Biochemist: The target is a polymerase nucleotidyl transferase domain-containing protein from Sulfolobaceae, and the binder is a nanobody, numbered sequentially rather than by an antibody scheme.

Target: MEKVVENFVEKVKEKYEGKVTIVLFGSRARGDYWPSSDYDFMIFLERVEDKTKEAYEIYKLKRGFSADIIVLSKDELKDKIVEKMLEDKIVIYDGLGLFR

Starting nanobody: QVQLVETGGGLVQPGGSLRLSCTASGFTSGLGWMNWVRQAPGKGLEWLSGIMRDGRSTYYADSVKGRFTISRDNAKNTLYLQMNSLQPDDTAVYFCAKLFFFMAYNVSPRSGFGYWGQGTQVTVSS

The predicted pose of the binder on its target:
């Protein structure tokens, strides 16, 4: 994982004081990506009062690389579409204990 | 200025097919997760389908799985929805949307961070 991506992950962890779960999905999680492929992240929060504000604040932490970022509350993990999107996931950091 | 424009709506008989297009402009960082959403008369928004940037990772609501196919042409910044076996209950305004959060249930366009088109009317009637 590139340095700029590691920096992004660390900034997200700092922002939420470790109360966050960061998951990679899509082509990079499956291993069938091109070198120029975007990163696809799902970022789970304990509670999301204002999804617009939270998504924007997380997006501002991303610098120097291409990513699609989808923000969810932990309760949305049980959604069947989310489960499908995460079939071949890589858990980067599990501060909420959602995946053990 | 970011813009999404849907085309391809119209009147079709039950059992018929339509192909919707959505052309995007003004995105400096490219398109990522793209979606089709519809709103039937007097009802809330219903998420239908989503597609990742790779064009291979596609997802569908149960109500349209097997009948609708989402696709994209990244060189043209265009999103497509092929709709087959249309029934009167499919009558709605259809929107394409760039969303930065997960939309699992009916929500208004103003409930989250995203870009929405103006919509295209699909009417299924004999």
């Amino acid at each position: 994982m590139e340095k700029v991506v590691e920096n992004f992950v660390e900034k997200v962890k700092e922002k939420y004081e470790g109360k966050v779960t960061i998951v990679l999905f899509g082509s990079r999680a499956r291993g069938d990506y091109w070198p120029s492929s975007d990163y696809d992240f799902m970022i789970f929060l304990e509670r999301v009062e204002d999804k617009t504000k939270e998504a924007y604040e997380i997006y501002k932490l991303k610098r120097g690389f291409s990513a699609d970022i989808i923000v969810l509350s932990k309760d949305e993990l049980k959604d069947k579409i989310v489960e499908k999107m995460l079939e071949d996931k890589i858990v980067i950091y599990d501060g909420l204990g959602l995946f053990r | 200025q970011v813009q999404l424009v849907e085309t391809g709506g119209g009147l079709v008989q039950p059992g018929g097919s339509l192909r919707l297009s959505c052309t995007a402009s003004g995105f400096t960082s490219g398109l990522g997760w793209m979606n089709w959403v519809r709103q039937a008369p007097g009802k809330g928004l219903e998420w239908l389908s989503g597609i990742m940037r790779d064009g291979r990772s596609t997802y569908y609501a149960d109500s349209v799985k097997g009948r609708f196919t989402i696709s994209r042409d990244n060189a043209k910044n265009t999103l497509y929805l092929q709709m087959n076996s249309l029934q009167p209950d499919d009558t709605a305004v259809y929107f394409c949307a760039k969303l930065f959060f997960f939309m699992a249930y009916n929500v208004s366009p103003r409930s989250g961070f995203g870009y929405w088109g103006q919509g295209t009317q699909v009417t299924v009637s004999s």

What is the site like?

Structural biologist: Its strands and helices present hydrophobic residues, including F25, I70, L72, I81 and M85, alongside the charged R30, D38, D40 and D68. All structures and binding effects here are computed, not measured.

Biochemist: Each mutant is compared with the best design so far, the reference. What does M to S at position 52, in CDR2, do?

Structural biologist: Predicted binding is reduced. Methionine rests against the target's F25 and D40. Serine may be too small and polar to substitute, but it yields no reliable pose to check.

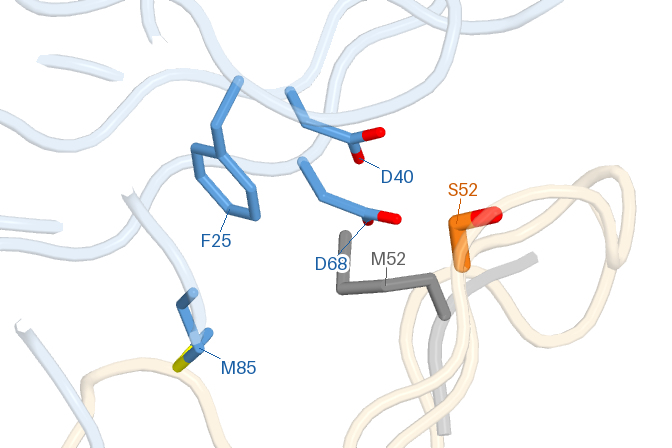
M to S at position 52, old side chain gray and new orange, with target F25, D40, D68 and M85 in blue. Each close-up shows one of several predicted models, with close polar atoms joined by dashes; the text follows the consensus of the predictions, so the two can differ.

Biochemist: And F to I at position 102, in CDR3?

Structural biologist: It is predicted to stabilize the complex greatly, and becomes the reference. Isoleucine keeps the target's L72, I81 and V82 and trades D79 for I70 and M85, suggesting that a branched aliphatic chain fits this hydrophobic patch better. The binder's F100 also gains packing and a backbone hydrogen bond with target V71.

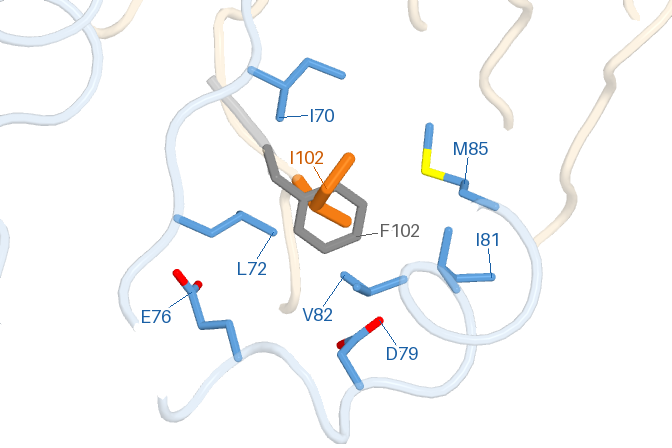
F to I at position 102, among target I70, L72, D79, I81, V82 and M85.

Biochemist: What about M to F at position 52?

Structural biologist: Predicted binding is sharply reduced. No trustworthy pose emerges, so I can only infer that a rigid ring fits poorly where methionine meets target F25.

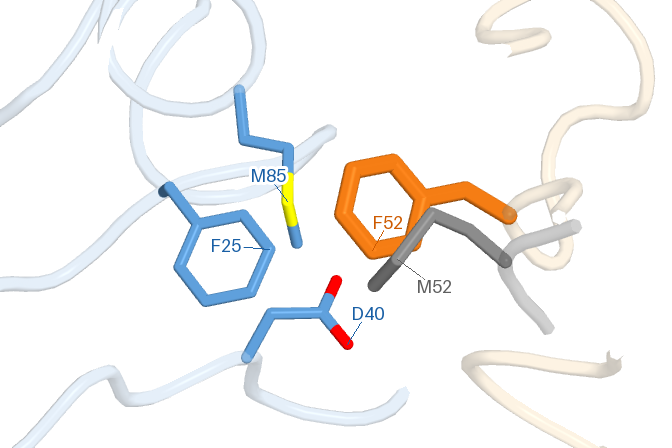
M to F at position 52, near target F25, D40 and M85.

Biochemist: Y to F at position 59, in CDR2?

Structural biologist: Predicted binding is improved, and the replacement is kept. The ring stays against target I81 and K84, while the binder's W33 gains I81 and its M52 gains M85. Shedding the hydroxyl may suit these largely nonpolar surroundings.

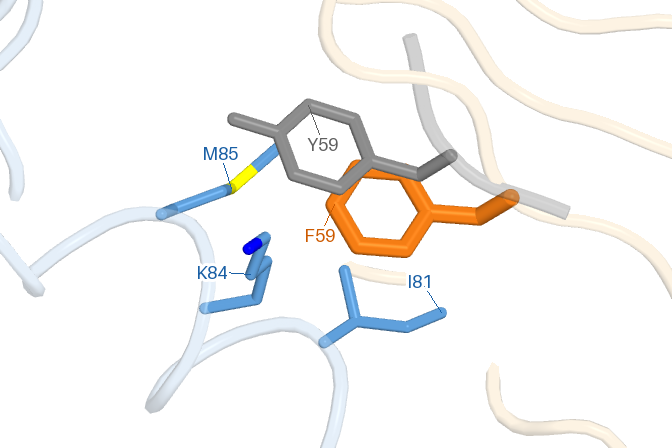
Y to F at position 59, beside target I81, K84 and M85.

Biochemist: G to S at position 30, together with F to G at position 113?

Structural biologist: The pair is predicted to stabilize the complex and joins the reference. In CDR1, glycine's backbone hydrogen-bonds to target D38, whereas serine both bonds to it and packs against it. In CDR3, F113 only grazes target T52 and Y56, so its ring may be dispensable. Neither replacement can be credited alone.

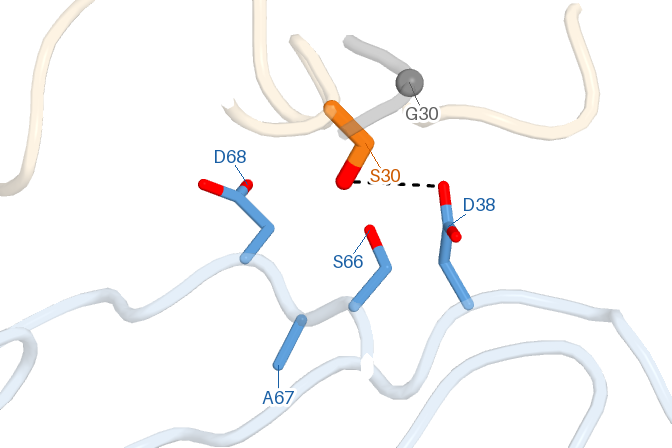
G to S at position 30, with target D38, S66, A67 and D68.

Biochemist: How does F to Y at position 100, in CDR3, fare?

Structural biologist: Predicted binding is unchanged, so phenylalanine stays. Both rings lie against the target's A55, Y56 and Y59 and keep the backbone bond to V71. The hydroxyl apparently adds little.

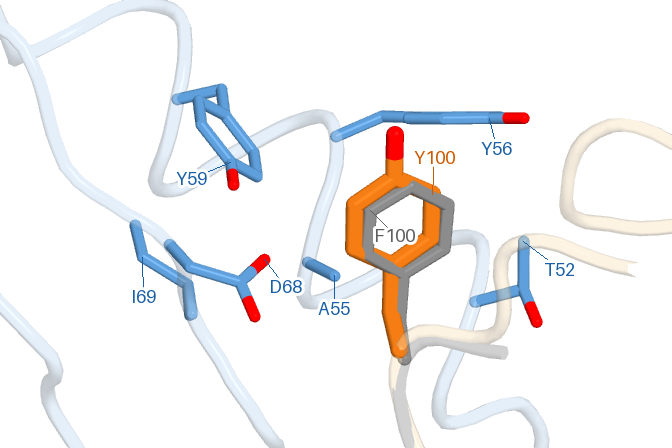
F to Y at position 100, near target A55, Y56 and Y59.

Biochemist: F to S at position 101, with G to Q at position 113?

Structural biologist: Together these CDR3 replacements are predicted to destabilize the complex. Serine keeps contact with target K51 and adds hydrogen bonds to it and to V71's backbone, while glutamine meets T52. The new polar contacts may not repay the loss of a ring against K51, though either replacement could be responsible.

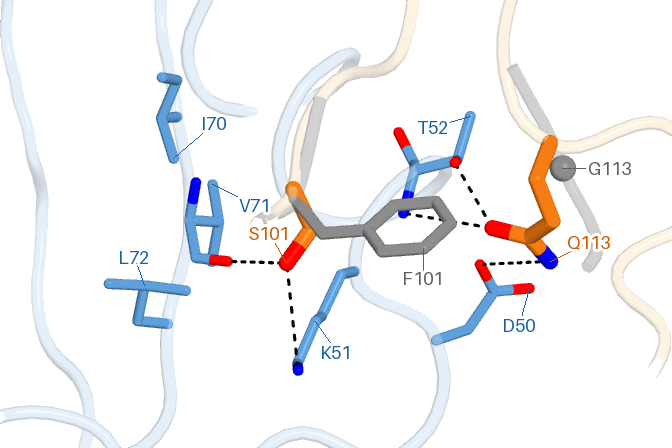
F to S at position 101 and G to Q at position 113, with target K51, T52 and V71.

Biochemist: And F to H at position 100?

Structural biologist: Predicted binding is reduced. Histidine adds a hydrogen bond to the backbone of target I69 but loses Y56. That helix face seems to prefer the larger ring of phenylalanine or tyrosine.

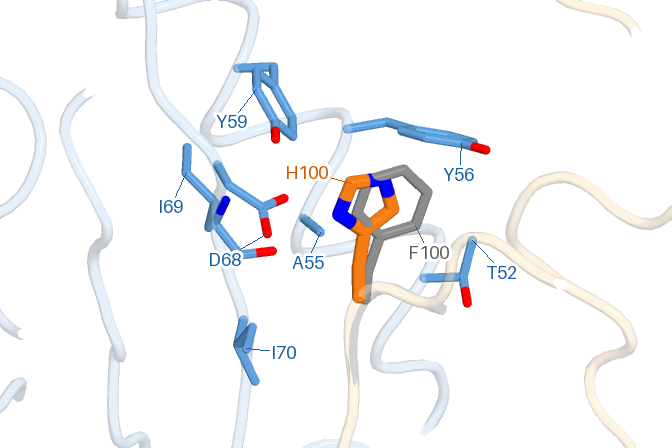
F to H at position 100, near target A55, Y56, Y59 and I69.

Biochemist: Y to R at position 105, in CDR3?

Structural biologist: Predicted binding is unchanged, and the reference stands. Tyrosine only brushes target K80, and arginine finds no lasting partner.

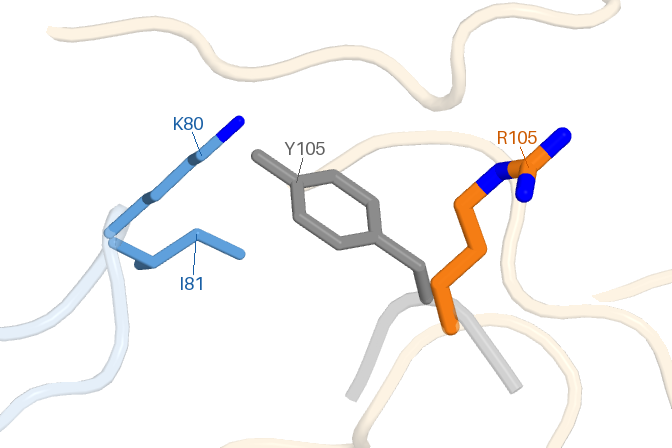
Y to R at position 105, with target K80 and I81.

Biochemist: What about M to I at position 52, plus G to H at position 114?

Structural biologist: This mutant is predicted to destabilize the complex severely. Isoleucine keeps target M85 but loses F25, while CDR3's residue 114 skims T52 either way. Elsewhere, the binder's W33 loses I81 and its F100 loses Y56. The two replacements' effects cannot be separated.

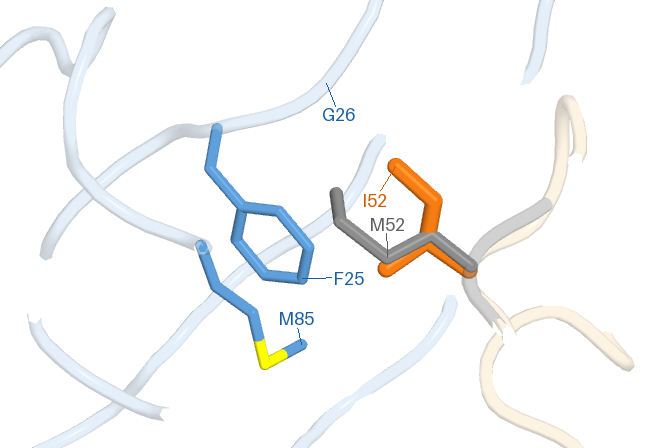
M to I at position 52, beside target F25, G26 and M85.

Biochemist: G to Y at position 32, in CDR1, with F to L at position 100?

Structural biologist: Predicted binding is greatly reduced, with no dependable pose. Tyrosine might crowd target D68, which glycine just reaches, and leucine might cover the helix around A55 less well than a ring.

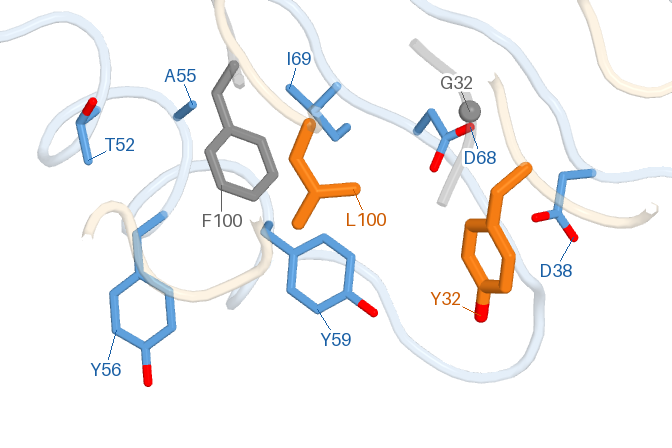
G to Y at position 32 and F to L at position 100, with target A55, Y56, Y59 and D68.

Biochemist: K to Y at position 98, in CDR3?

Structural biologist: That is predicted to destabilize the complex strongly. Target D68 loses both its salt bridge with lysine and its hydrogen bond from the backbone of binder W33. The binder's R53 pairs with D68 instead, apparently without compensating.

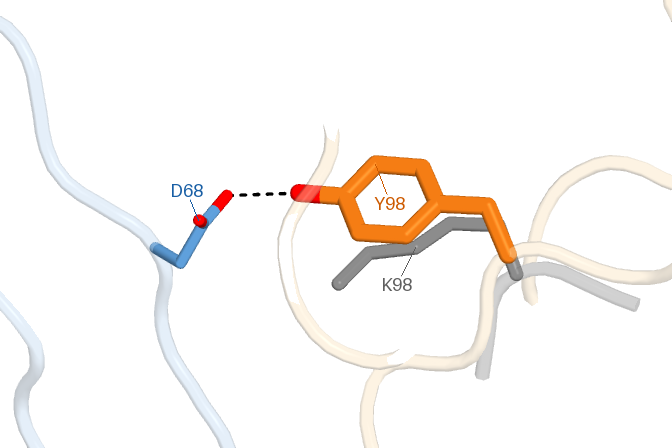
K to Y at position 98, beside target D68.

Biochemist: And A to R at position 104, in the same loop?

Structural biologist: Predicted binding is unchanged, so alanine stays. Arginine forms a salt bridge with target D79, which alanine scarcely reaches. The costs of shedding water and ordering a long side chain may cancel the gain.

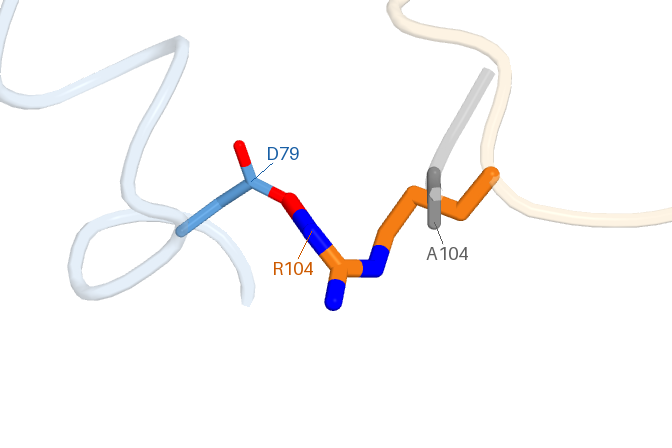
A to R at position 104, beside target D79.

Biochemist: Y to E at position 105?

Structural biologist: This leaves predicted binding unchanged and is not kept. Glutamate gives up the faint contact with target K80 and makes no steady new one, so charge seems to matter little here.

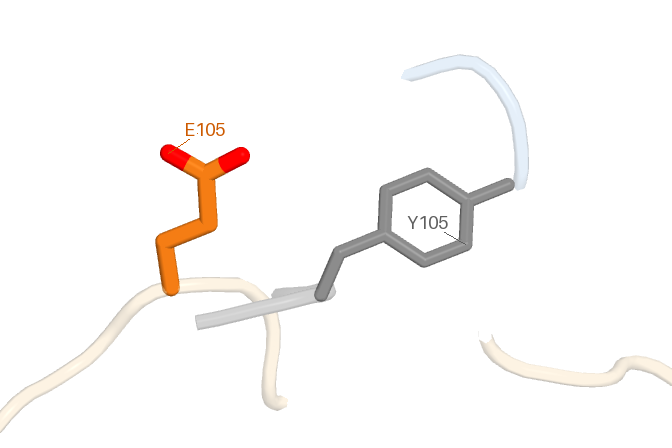
Y to E at position 105, with the old binder overlaid on the new pose and no target residue near enough to draw.

Biochemist: Y to F at position 115, in CDR3?

Structural biologist: Predicted binding is unchanged, and tyrosine remains. Its glancing contact with target Y56 disappears, evidently at little cost.

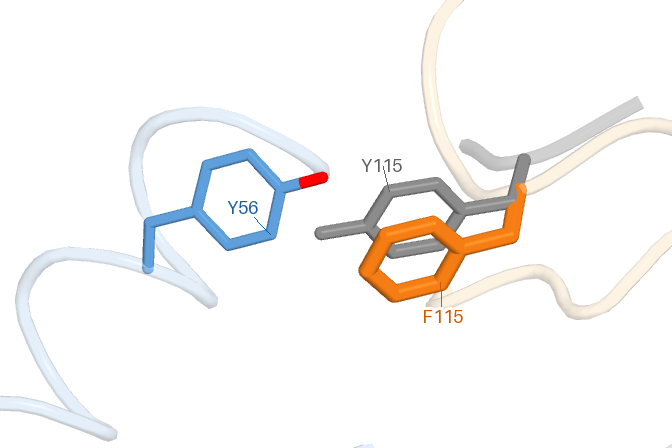
Y to F at position 115, near target Y56.

Biochemist: What does G to K at position 32 do?

Structural biologist: It is predicted to destabilize the complex greatly. Lysine presses against target D68 without forming a salt bridge, the pose shifts, and binder W33 loses its bond to D68 and its packing on I70. There seems to be no room for a large side chain, even one of complementary charge.

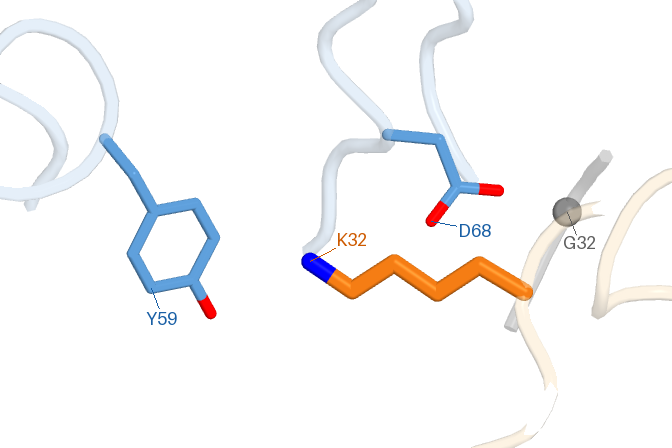
G to K at position 32, with target Y59 and D68.

Biochemist: M to V at position 52?

Structural biologist: Predicted binding is unchanged, and methionine is retained. Valine keeps target M85 and loses F25, so the F25 contact looks dispensable. Isoleucine does likewise, which suggests that the earlier pair suffers from H114 or from isoleucine's extra bulk.

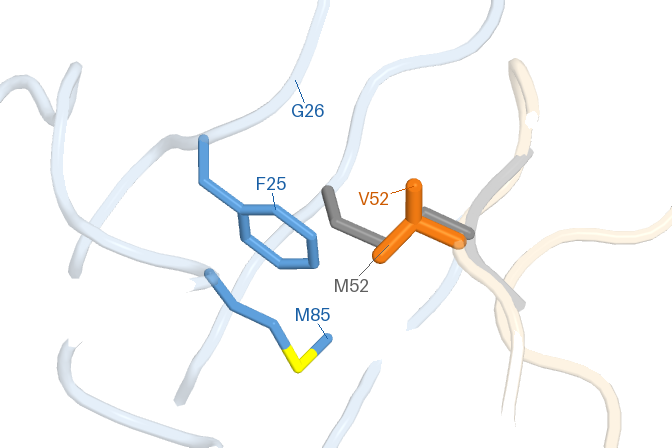
M to V at position 52, beside target F25, G26 and M85.

Biochemist: D to G at position 54, in CDR2, with G to I at position 113?

Structural biologist: Predicted binding is sharply reduced. The salt bridge to target R30 vanishes, isoleucine finds no stable contact, and in the shifted pose binder W33 loses its bond to D68. The missing bridge is a plausible cause, but it is not isolated.

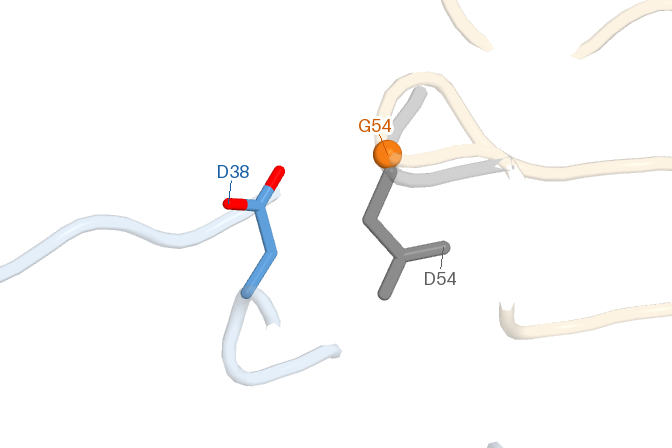
D to G at position 54, near target D38, with the old binder overlaid on the new pose.

Biochemist: Which design comes out best?

Structural biologist: The one combining G to S at position 30, Y to F at position 59, F to I at position 102 and F to G at position 113. Its predicted binding is greatly improved over the start, and its interface is modelled with confidence.

Its sequence: QVQLVETGGGLVQPGGSLRLSCTASGFTSSLGWMNWVRQAPGKGLEWLSGIMRDGRSTFYADSVKGRFTISRDNAKNTLYLQMNSLQPDDTAVYFCAKLFFIMAYNVSPRSGGGYWGQGTQVTVSS

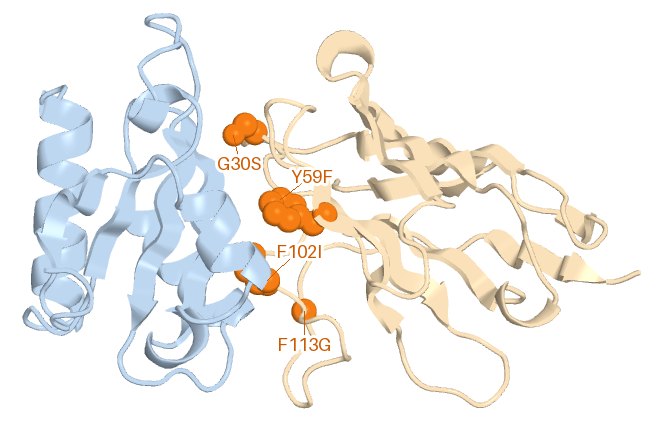
The final complex, target pale blue and binder pale orange, with side chains that differ from the start as orange spheres.

Biochemist: So what does this target want from a binder?

Structural biologist: The predictions favor hydrophobic cover for the target's I70, L72, I81 and M85, supplied by the binder's W33, W47, F59 and branched I102. Position 52 suits a moderately sized nonpolar residue, methionine or valine. Position 100 suits phenylalanine or tyrosine, and the ring at 101 is probably worth keeping.

Around that core, they favor binder K98 and the W33 backbone holding target D68. The best design also sets S30 against target D38, R53 against D38 and D40, and D54 against R30, although their separate contributions are uncertain.

They argue against bulk at position 32, serine or phenylalanine at 52, histidine at 100 and losing the lysine at 98. The replacements at 104, 105 and 115 make little difference, and an extra hydrogen bond or salt bridge does not by itself improve predicted binding.